The site on this RelE/ParE family toxin, from a type II toxin-antitoxin system of Actinomycetota, posed a problem of mixed chemistry. Its strands and a neighbouring loop placed hydrophobic side chains among arginines and aspartates, so a binder had to cover greasy surface without stranding charges away from water. The binder was a nanobody, numbered here sequentially along its chain, as is the target. All structures and binding outcomes were predicted, and none came from experiment.

Target sequence: MTERRDVRVSAQFFEDLDRQLDTERGHNGEPSAIDFQSIELIEIVEWFATDFDSLPPVFDGRSDYRVLIKNGILVRAMRVVGVLASDGAIELVGLDLDLRMGWD

Starting nanobody, the first lead: EVQLVESGGGLVQAGGSLRLSCAASGFNIAFSDNGWYRQAPGKQRVVVASINVLGGITYPDSVKGRFTISRDNAKNTVYLQMNSLKPEDTAVYYCAKSLRIHGRVQEHWGQGTQVTVSS

Predicted structure:
Amino acid sequence: MTERRDVRVSAQFFEDLDRQLDTERGHNGEPSAIDFQSIELIEIVEWFATDFDSLPPVFDGRSDYRVLIKNGILVRAMRVVGVLASDGAIELVGLDLDLRMGWD
Amino acid sequence: EVQLVESGGGLVQAGGSLRLSCAASGFNIAFSDNGWYRQAPGKQRVVVASINVLGGITYPDSVKGRFTISRDNAKNTVYLQMNSLKPEDTAVYYCAKSLRIHGRVQEHWGQGTQVTVSS
């Protein structure tokens, strides 16, 4: 039976977010960091809470770090790394966003 | 074990072309950012192409229009097509993958392949 896990969002995850999105929406329609937290992060947390065991491992030979790669609602796509902590919770520890294609 | 193995380097005349390959094992290139770097003797290693997890691509001005990064996820391989080569492109070329975890960049590097462009 698949159990729902608690999910914690690390300080480093928020530092990653703040490095990539501003506090205010961008002139080209980029979401704010608060927009991301209100919409995208909720979906990310649900994925890790319910589906962690089905996500691919980041490293061969260990299963504690797993990666979610998906298209976003507000962003073009994201890569999220979560780790299974010793207390059984999932800690989100990495966020990379693609807000648009690269110019080339 | 994560491994990156470059191939395709060699000696080429100025104006010529080379295609470098970076065969990856121990991880799926689709899960990380990938890049090509070069290091000339006595100089710092610098990026010449990068491709992120979604295919977003970046080049420095010194190679833009001449170099093209691509990847083949089915072959787990990253490529660098180098056209209109110049003597200043002479360097050891490295492929690398990177992923930020816990606020730190996790990097893996290949051993490098020599590219020499003669005048």
């Amino acid at each position: 039976m698949t159990e729902r896990r608690d999910v914690r969002v690390s300080a480093q995850f928020f530092e990653d977010l703040d490095r990539q999105l501003d506090t205010e929406r961008g002139h080209n329609g980029e979401p704010s960091a608060i927009d991301f937290q209100s919409i995208e992060l909720i979906e990310i947390v649900e994925w890790f809470a319910t589906d962690f065991d089905s996500l691919p491992p980041v490293f061969d030979g260990r299963s504690d770090y797993r990666v979610l790669i998906k298209n976003g609602i507000l962003v073009r796509a994201m890569r999220v790394v979560g780790v299974l902590a010793s207390d059984g919770a999932i800690e989100l520890v990495g966020l990379d966003l693609d807000l648009r294609m690269g110019w080339d | 074990e994560v491994q990156l193995v470059e191939s395709g380097g060699g000696l080429v005349q100025a104006g010529g072309s080379l295609r470098l390959s970076c065969a990856a094992s121990g991880f799926n290139i689709a899960f990380s950012d990938n890049g090509w770097y070069r290091q000339a003797p006595g100089k710092q290693r610098v990026v010449v192409a990068s491709i992120n997890v979604l295919g977003g691509i970046t080049y420095p001005d010194s190679v833009k229009g001449r170099f093209t990064i691509s990847r083949d996820n089915a072959k787990n391989t990253v490529y660098l097509q180098m056209n209109s080569l110049k003597p200043e492109d002479t360097a050891v070329y490295y492929c690398a993958k990177s992923l930020r975890i816990h606020g730190r960049v996790q990097e893996h590097w290949g051993q490098g392949t020599q590219v020499t462009v003669s005048s």

## Mutant 1: F31M and V53P

In CDR1, Phe31 lay against target Pro56, Val67 and Ile69, with a backbone hydrogen bond to Arg79. In CDR2, Val53 touched target Ile69 and Arg79. With both replaced, the predicted advantage went to the current lead by a wide margin. The mutant could not be placed reliably on the target. Proline may have distorted CDR2, but neither edit could be blamed individually.

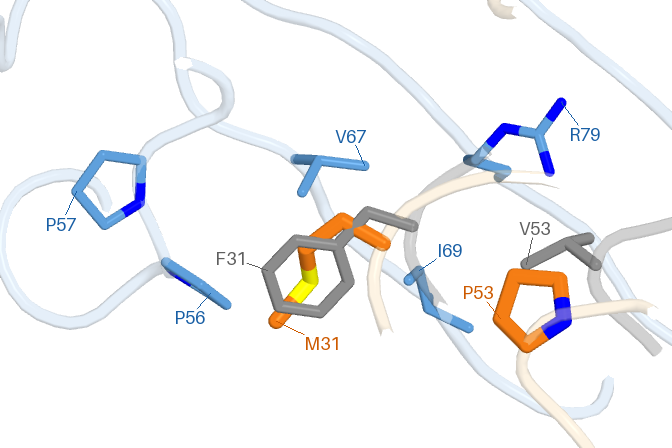
F31M and V53P near target Pro56, Val67, Ile69 and Arg79, with old side chains gray, new ones orange and target residues blue. The close-ups each come from a single predicted structure, whose polar contacts are dashed; the text counts only contacts that most of the models share.

## Mutant 2: F31V

This edit put a small, branched side chain where the ring had met target Pro56, Val67 and Ile69. Predicted affinity improved, and the mutant became the current lead. Val31 kept the old contacts and added target Val58. Binder Gly26 gained a backbone hydrogen bond to target Asp60, and binder Phe27 reached target Val58 and Phe59. Less bulk probably let CDR1 settle against the target loop.

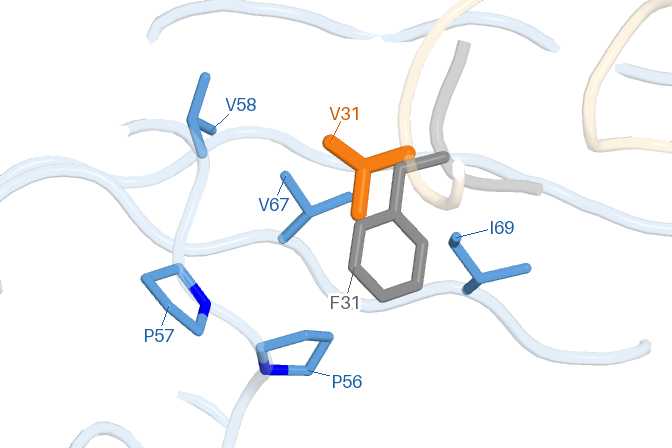
F31V beside target Pro56, Val58, Val67 and Ile69.

## Mutant 3: N28F and G103D

Binder Asn28 hydrogen-bonded to the backbones of target Pro57 and Val58, while Gly103 in CDR3 grazed target Gln12 and Val93. The edits gave what was predicted to be a far poorer binder than the current lead. Phe28 rested on target Pro57, Phe59 and Asp60, and Asp103 on target Gln12, but binder Gly26 lost its bond to target Asp60. Either ring bulk or the new charge could have been responsible.

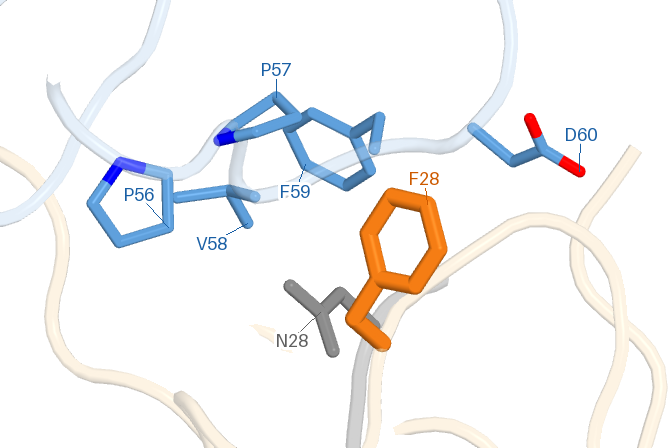
N28F beside target Pro57, Val58, Phe59 and Asp60.

## Mutant 4: L99M and I101F

In CDR3, Leu99 touched target Val58, Arg79 and Val81, and Ile101 touched target Tyr65 and Val81. The computed call on binding was better, and both edits entered the current lead. The old partners remained, with Met99 adding target Val67 and Phe101 adding target Val93. Together they seemed to cover the hydrophobic strands more fully.

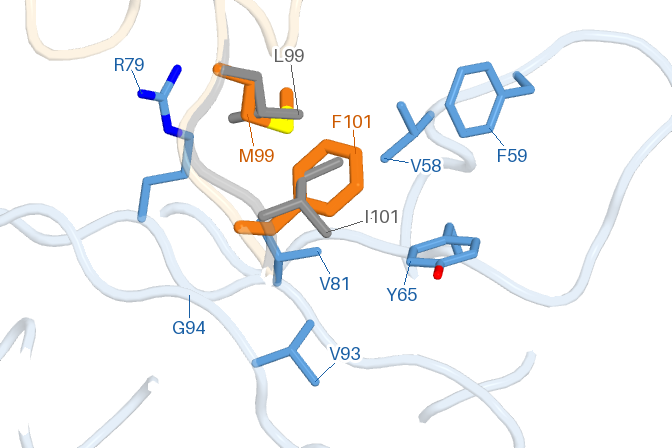
L99M and I101F among target Val58, Tyr65, Arg79, Val81 and Val93.

## Mutant 5: F101L

Leucine replaced the ring spanning target Tyr65, Val81 and Val93. The nanobody's modelled hold became far weaker, so Phe101 stayed. Leu101 fell short of target Val93, and binder Met99 lost target Val81. Hydrophobicity alone was apparently insufficient, since neither leucine nor the earlier isoleucine matched the ring's reach.

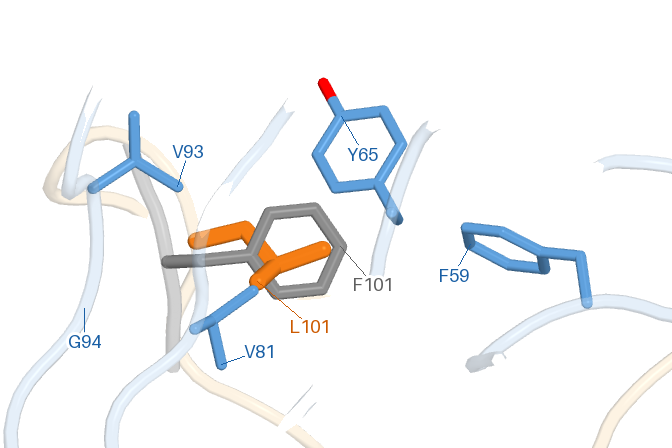
F101L beside target Tyr65, Val81 and Val93.

## Mutant 6: I29V and Q106H

Neither Ile29 nor Gln106 of the binder touched the target consistently. Against the current lead, predicted binding was a tie, and the edits were dropped. The new residues also made no lasting contact, which probably explained the tolerance, although binder Phe27 lost target Phe59.

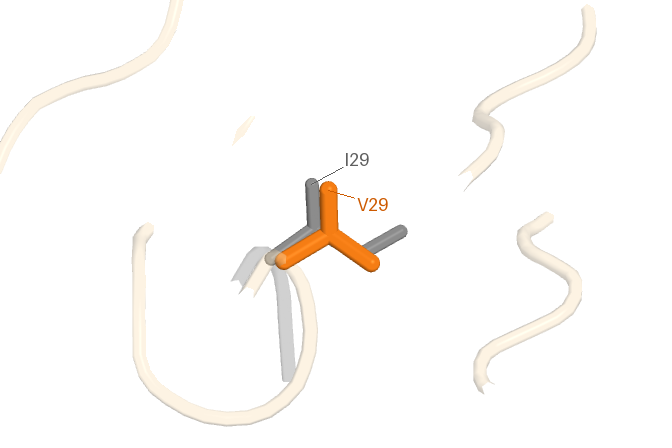
I29V, with no target residue close enough to draw.

## Mutant 7: D33N

Binder Asp33 formed a salt bridge with target Arg79, and asparagine offered a similar shape without the charge. Predicted affinity declined, so aspartate stayed. Asn33 only brushed the arginine, suggesting that charge pairing gave this position its value.

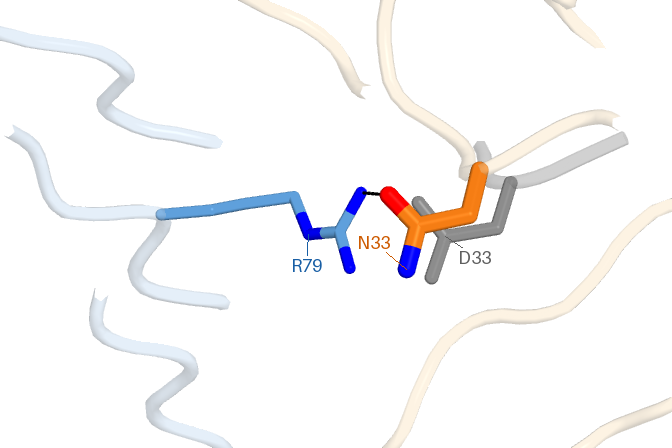
D33N beside target Arg79.

## Mutant 8: V31Y

Binder Val31 sat among target Pro56, Val58, Val67 and Ile69, its backbone bonded to Arg79. With tyrosine, the nanobody was expected to bind far more poorly than the current lead. Tyr31 lost target Val58 and the bond to Arg79, while binder Asn28 lost its hydrogen bonds to the target loop. A large ring probably pushed CDR1 out of register, consistent with valine's earlier advantage over phenylalanine.

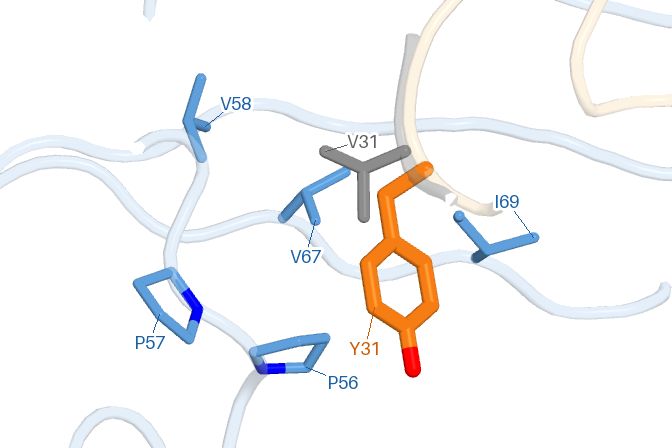
V31Y beside target Pro56, Val58, Val67 and Ile69.

## Mutant 9: T58N

Thr58 in CDR2 had no regular partner on the target. The prediction showed no real difference in binding, and the current lead stood. Asn58 found no partner either, so this position probably contributed little.

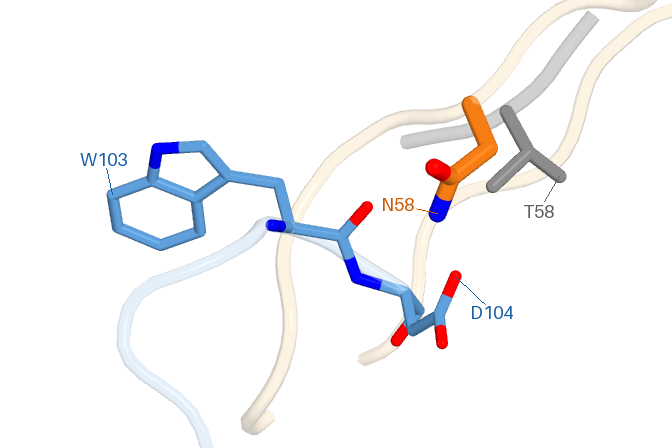
T58N with target Trp103 and Asp104.

## Mutant 10: G26K and M99Y

Binder Gly26 bonded through its backbone to target Asp60, and binder Met99 lay across target Val58, Val67, Arg79 and Val81. The mutant's predicted grip was far weaker, and both edits were discarded. No trustworthy pose emerged to explain why. Tyrosine might have crowded the methionine's space, but its effect could not be separated from lysine's.

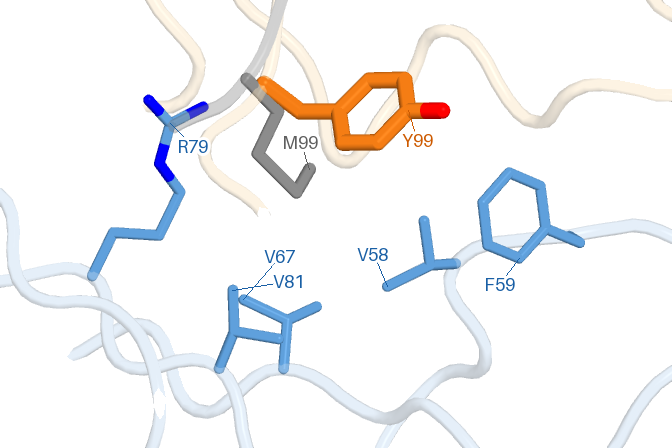
M99Y beside target Val58, Val67, Arg79 and Val81.

## Mutant 11: G26F

This edit added a ring to the glycine whose backbone bonded to target Asp60. In predicted binding, neither mutant nor current lead had the advantage, and glycine stayed. Phe26 kept the bond between the two backbones while losing the other to that aspartate. A contact made through the main chain could plausibly tolerate a new side chain.

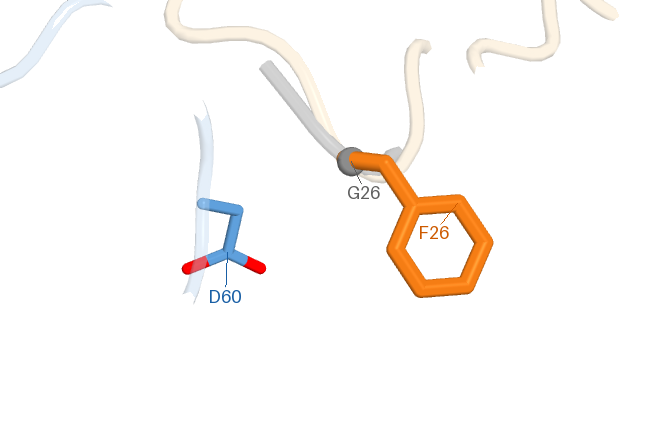
G26F beside target Asp60.

## Mutant 12: N28F and N52Y

Binder Asn28 bonded to the backbones of target Pro57 and Val58, whereas Asn52 in CDR2 made no persistent contact. Computed affinity rose, and both edits joined the current lead. Phe28 kept the backbone bond to target Val58 and spread over Pro57, Phe59 and Asp60, while binder Tyr52 remained unengaged. The new packing was a plausible cause, though neither edit was tested alone. N28F could evidently be accommodated, shifting suspicion in mutant 3 toward G103D.

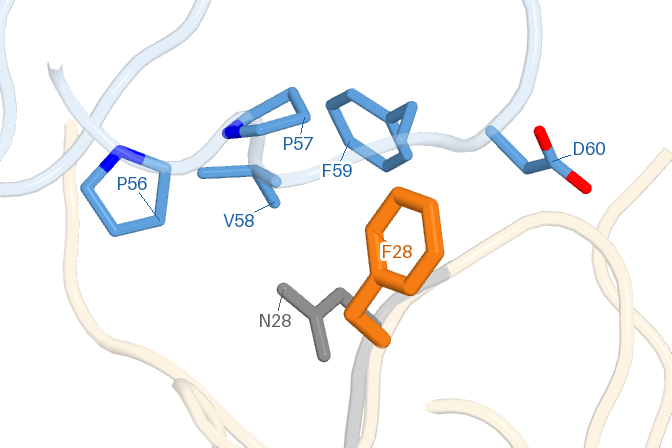
N28F beside target Pro57, Val58, Phe59 and Asp60.

## Mutant 13: S32R and G103D

Binder Ser32 skimmed target Arg79, and binder Gly103 lightly touched target Gln12 and Val93. This pair was predicted to make a much poorer binder than the current lead. Arg32 made only glancing contacts, and Asp103 pressed on target Tyr65. Binder Met99 lost target Val58, Arg79 and Val81, and binder Asp33 approached the like charge of target Asp96. G103D had now featured in two large declines, hinting that the position needed glycine's smallness or flexibility, although the edit was never isolated.

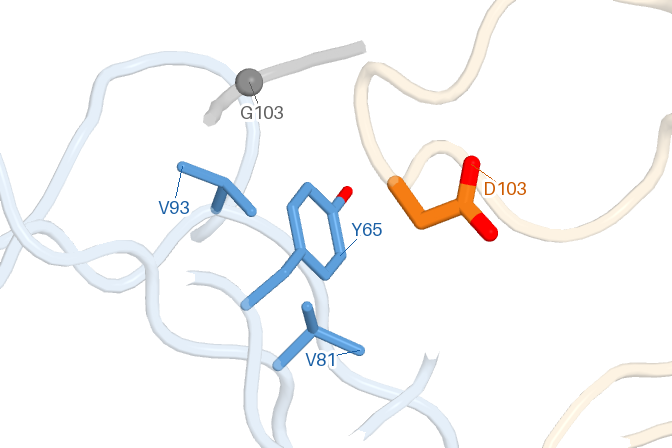
G103D near target Tyr65, Val81 and Val93, with the old binder laid onto the new pose.

## Mutant 14: K97L

Lys97 in CDR3 just reached target Phe59. The call on predicted binding was no difference, so lysine remained. Leu97 had no stable contact, suggesting a peripheral position.

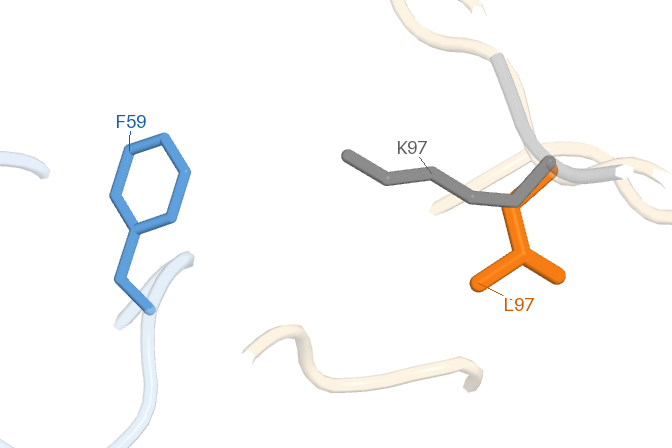
K97L near target Phe59.

## Mutant 15: F27V

Binder Phe27 leaned on target Phe59. With valine, the modelled hold was essentially unchanged, and the edit was not kept. Val27 touched both target Val58 and Phe59, so a smaller hydrophobic group apparently sufficed.

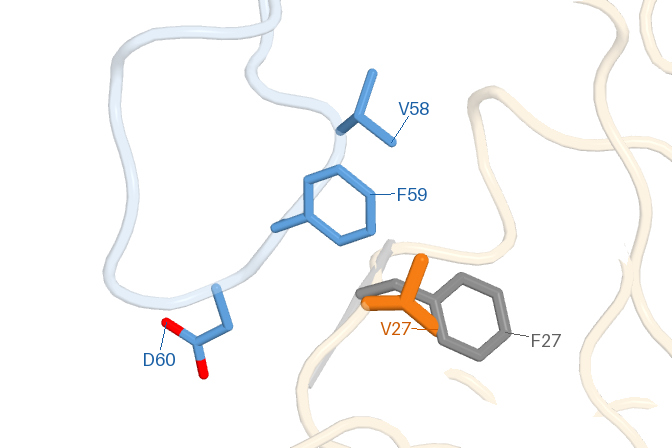
F27V beside target Val58, Phe59 and Asp60.

## Mutant 16: G26N and K97D

Binder Gly26 shared a backbone hydrogen bond with target Asp60, and binder Lys97 grazed target Phe59. The mutant tied with the current lead in predicted binding and was set aside. Asn26 preserved the backbone bond and Asp97 had no steady partner, in keeping with the tolerance seen in mutants 11 and 14.

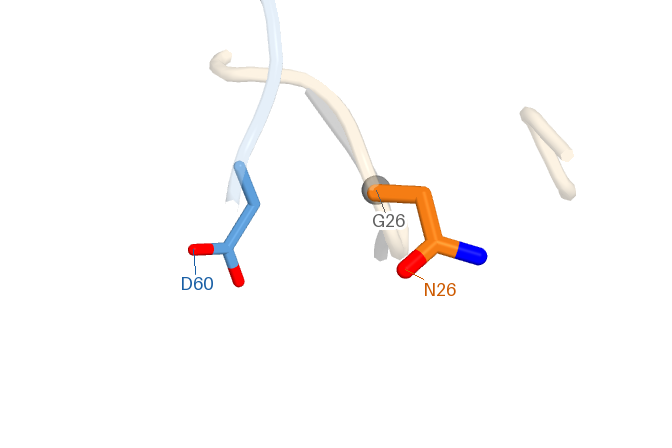
G26N beside target Asp60.

## What the predictions favored

The best design was mutant 12, carrying N28F, F31V, N52Y, L99M and I101F. It was predicted to bind far better than the starting nanobody, with a confidently modelled interface.

Final sequence: EVQLVESGGGLVQAGGSLRLSCAASGFFIAVSDNGWYRQAPGKQRVVVASIYVLGGITYPDSVKGRFTISRDNAKNTVYLQMNSLKPEDTAVYYCAKSMRFHGRVQEHWGQGTQVTVSS

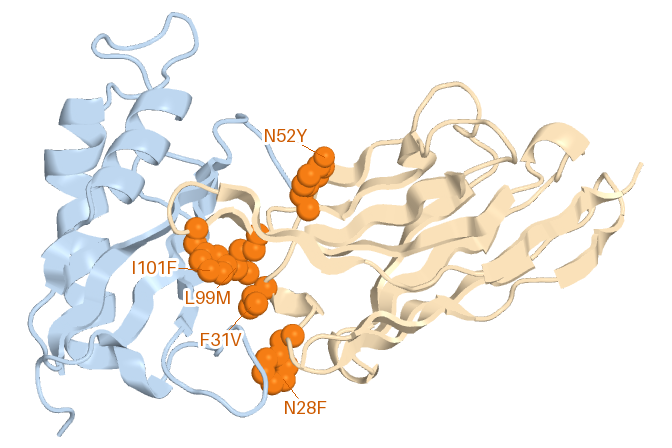
The final complex, with the target pale blue, the binder pale orange and side chains that differ from the start as orange spheres.

In CDR1, the predictions favored a compact hydrophobic residue at position 31 against target Val67 and Ile69, and a negative charge at 33 facing target Arg79. Phenylalanine at 28, adopted alongside Tyr52, covered the target loop while keeping its backbone hydrogen bond.

In CDR3, they favored an aromatic ring at 101 across target Tyr65, Val81 and Val93, accompanied by a flexible hydrophobic residue at 99, whose separate benefit remained untested. Unedited binder residues also carried the interface: Leu54 lay along target Ala77 and Asp98, Arg100 formed a salt bridge with target Asp16, and His102 hydrogen-bonded to target Tyr65 and Val93.

The predictions argued against a large ring at binder position 31, a neutral amide at 33 and a smaller aliphatic side chain at 101. Aspartate at 103, proline at 53 and tyrosine at 99 were suspect, though only from paired edits. The edits tried at 27, 29, 58, 97 and 106 offered no predicted gain.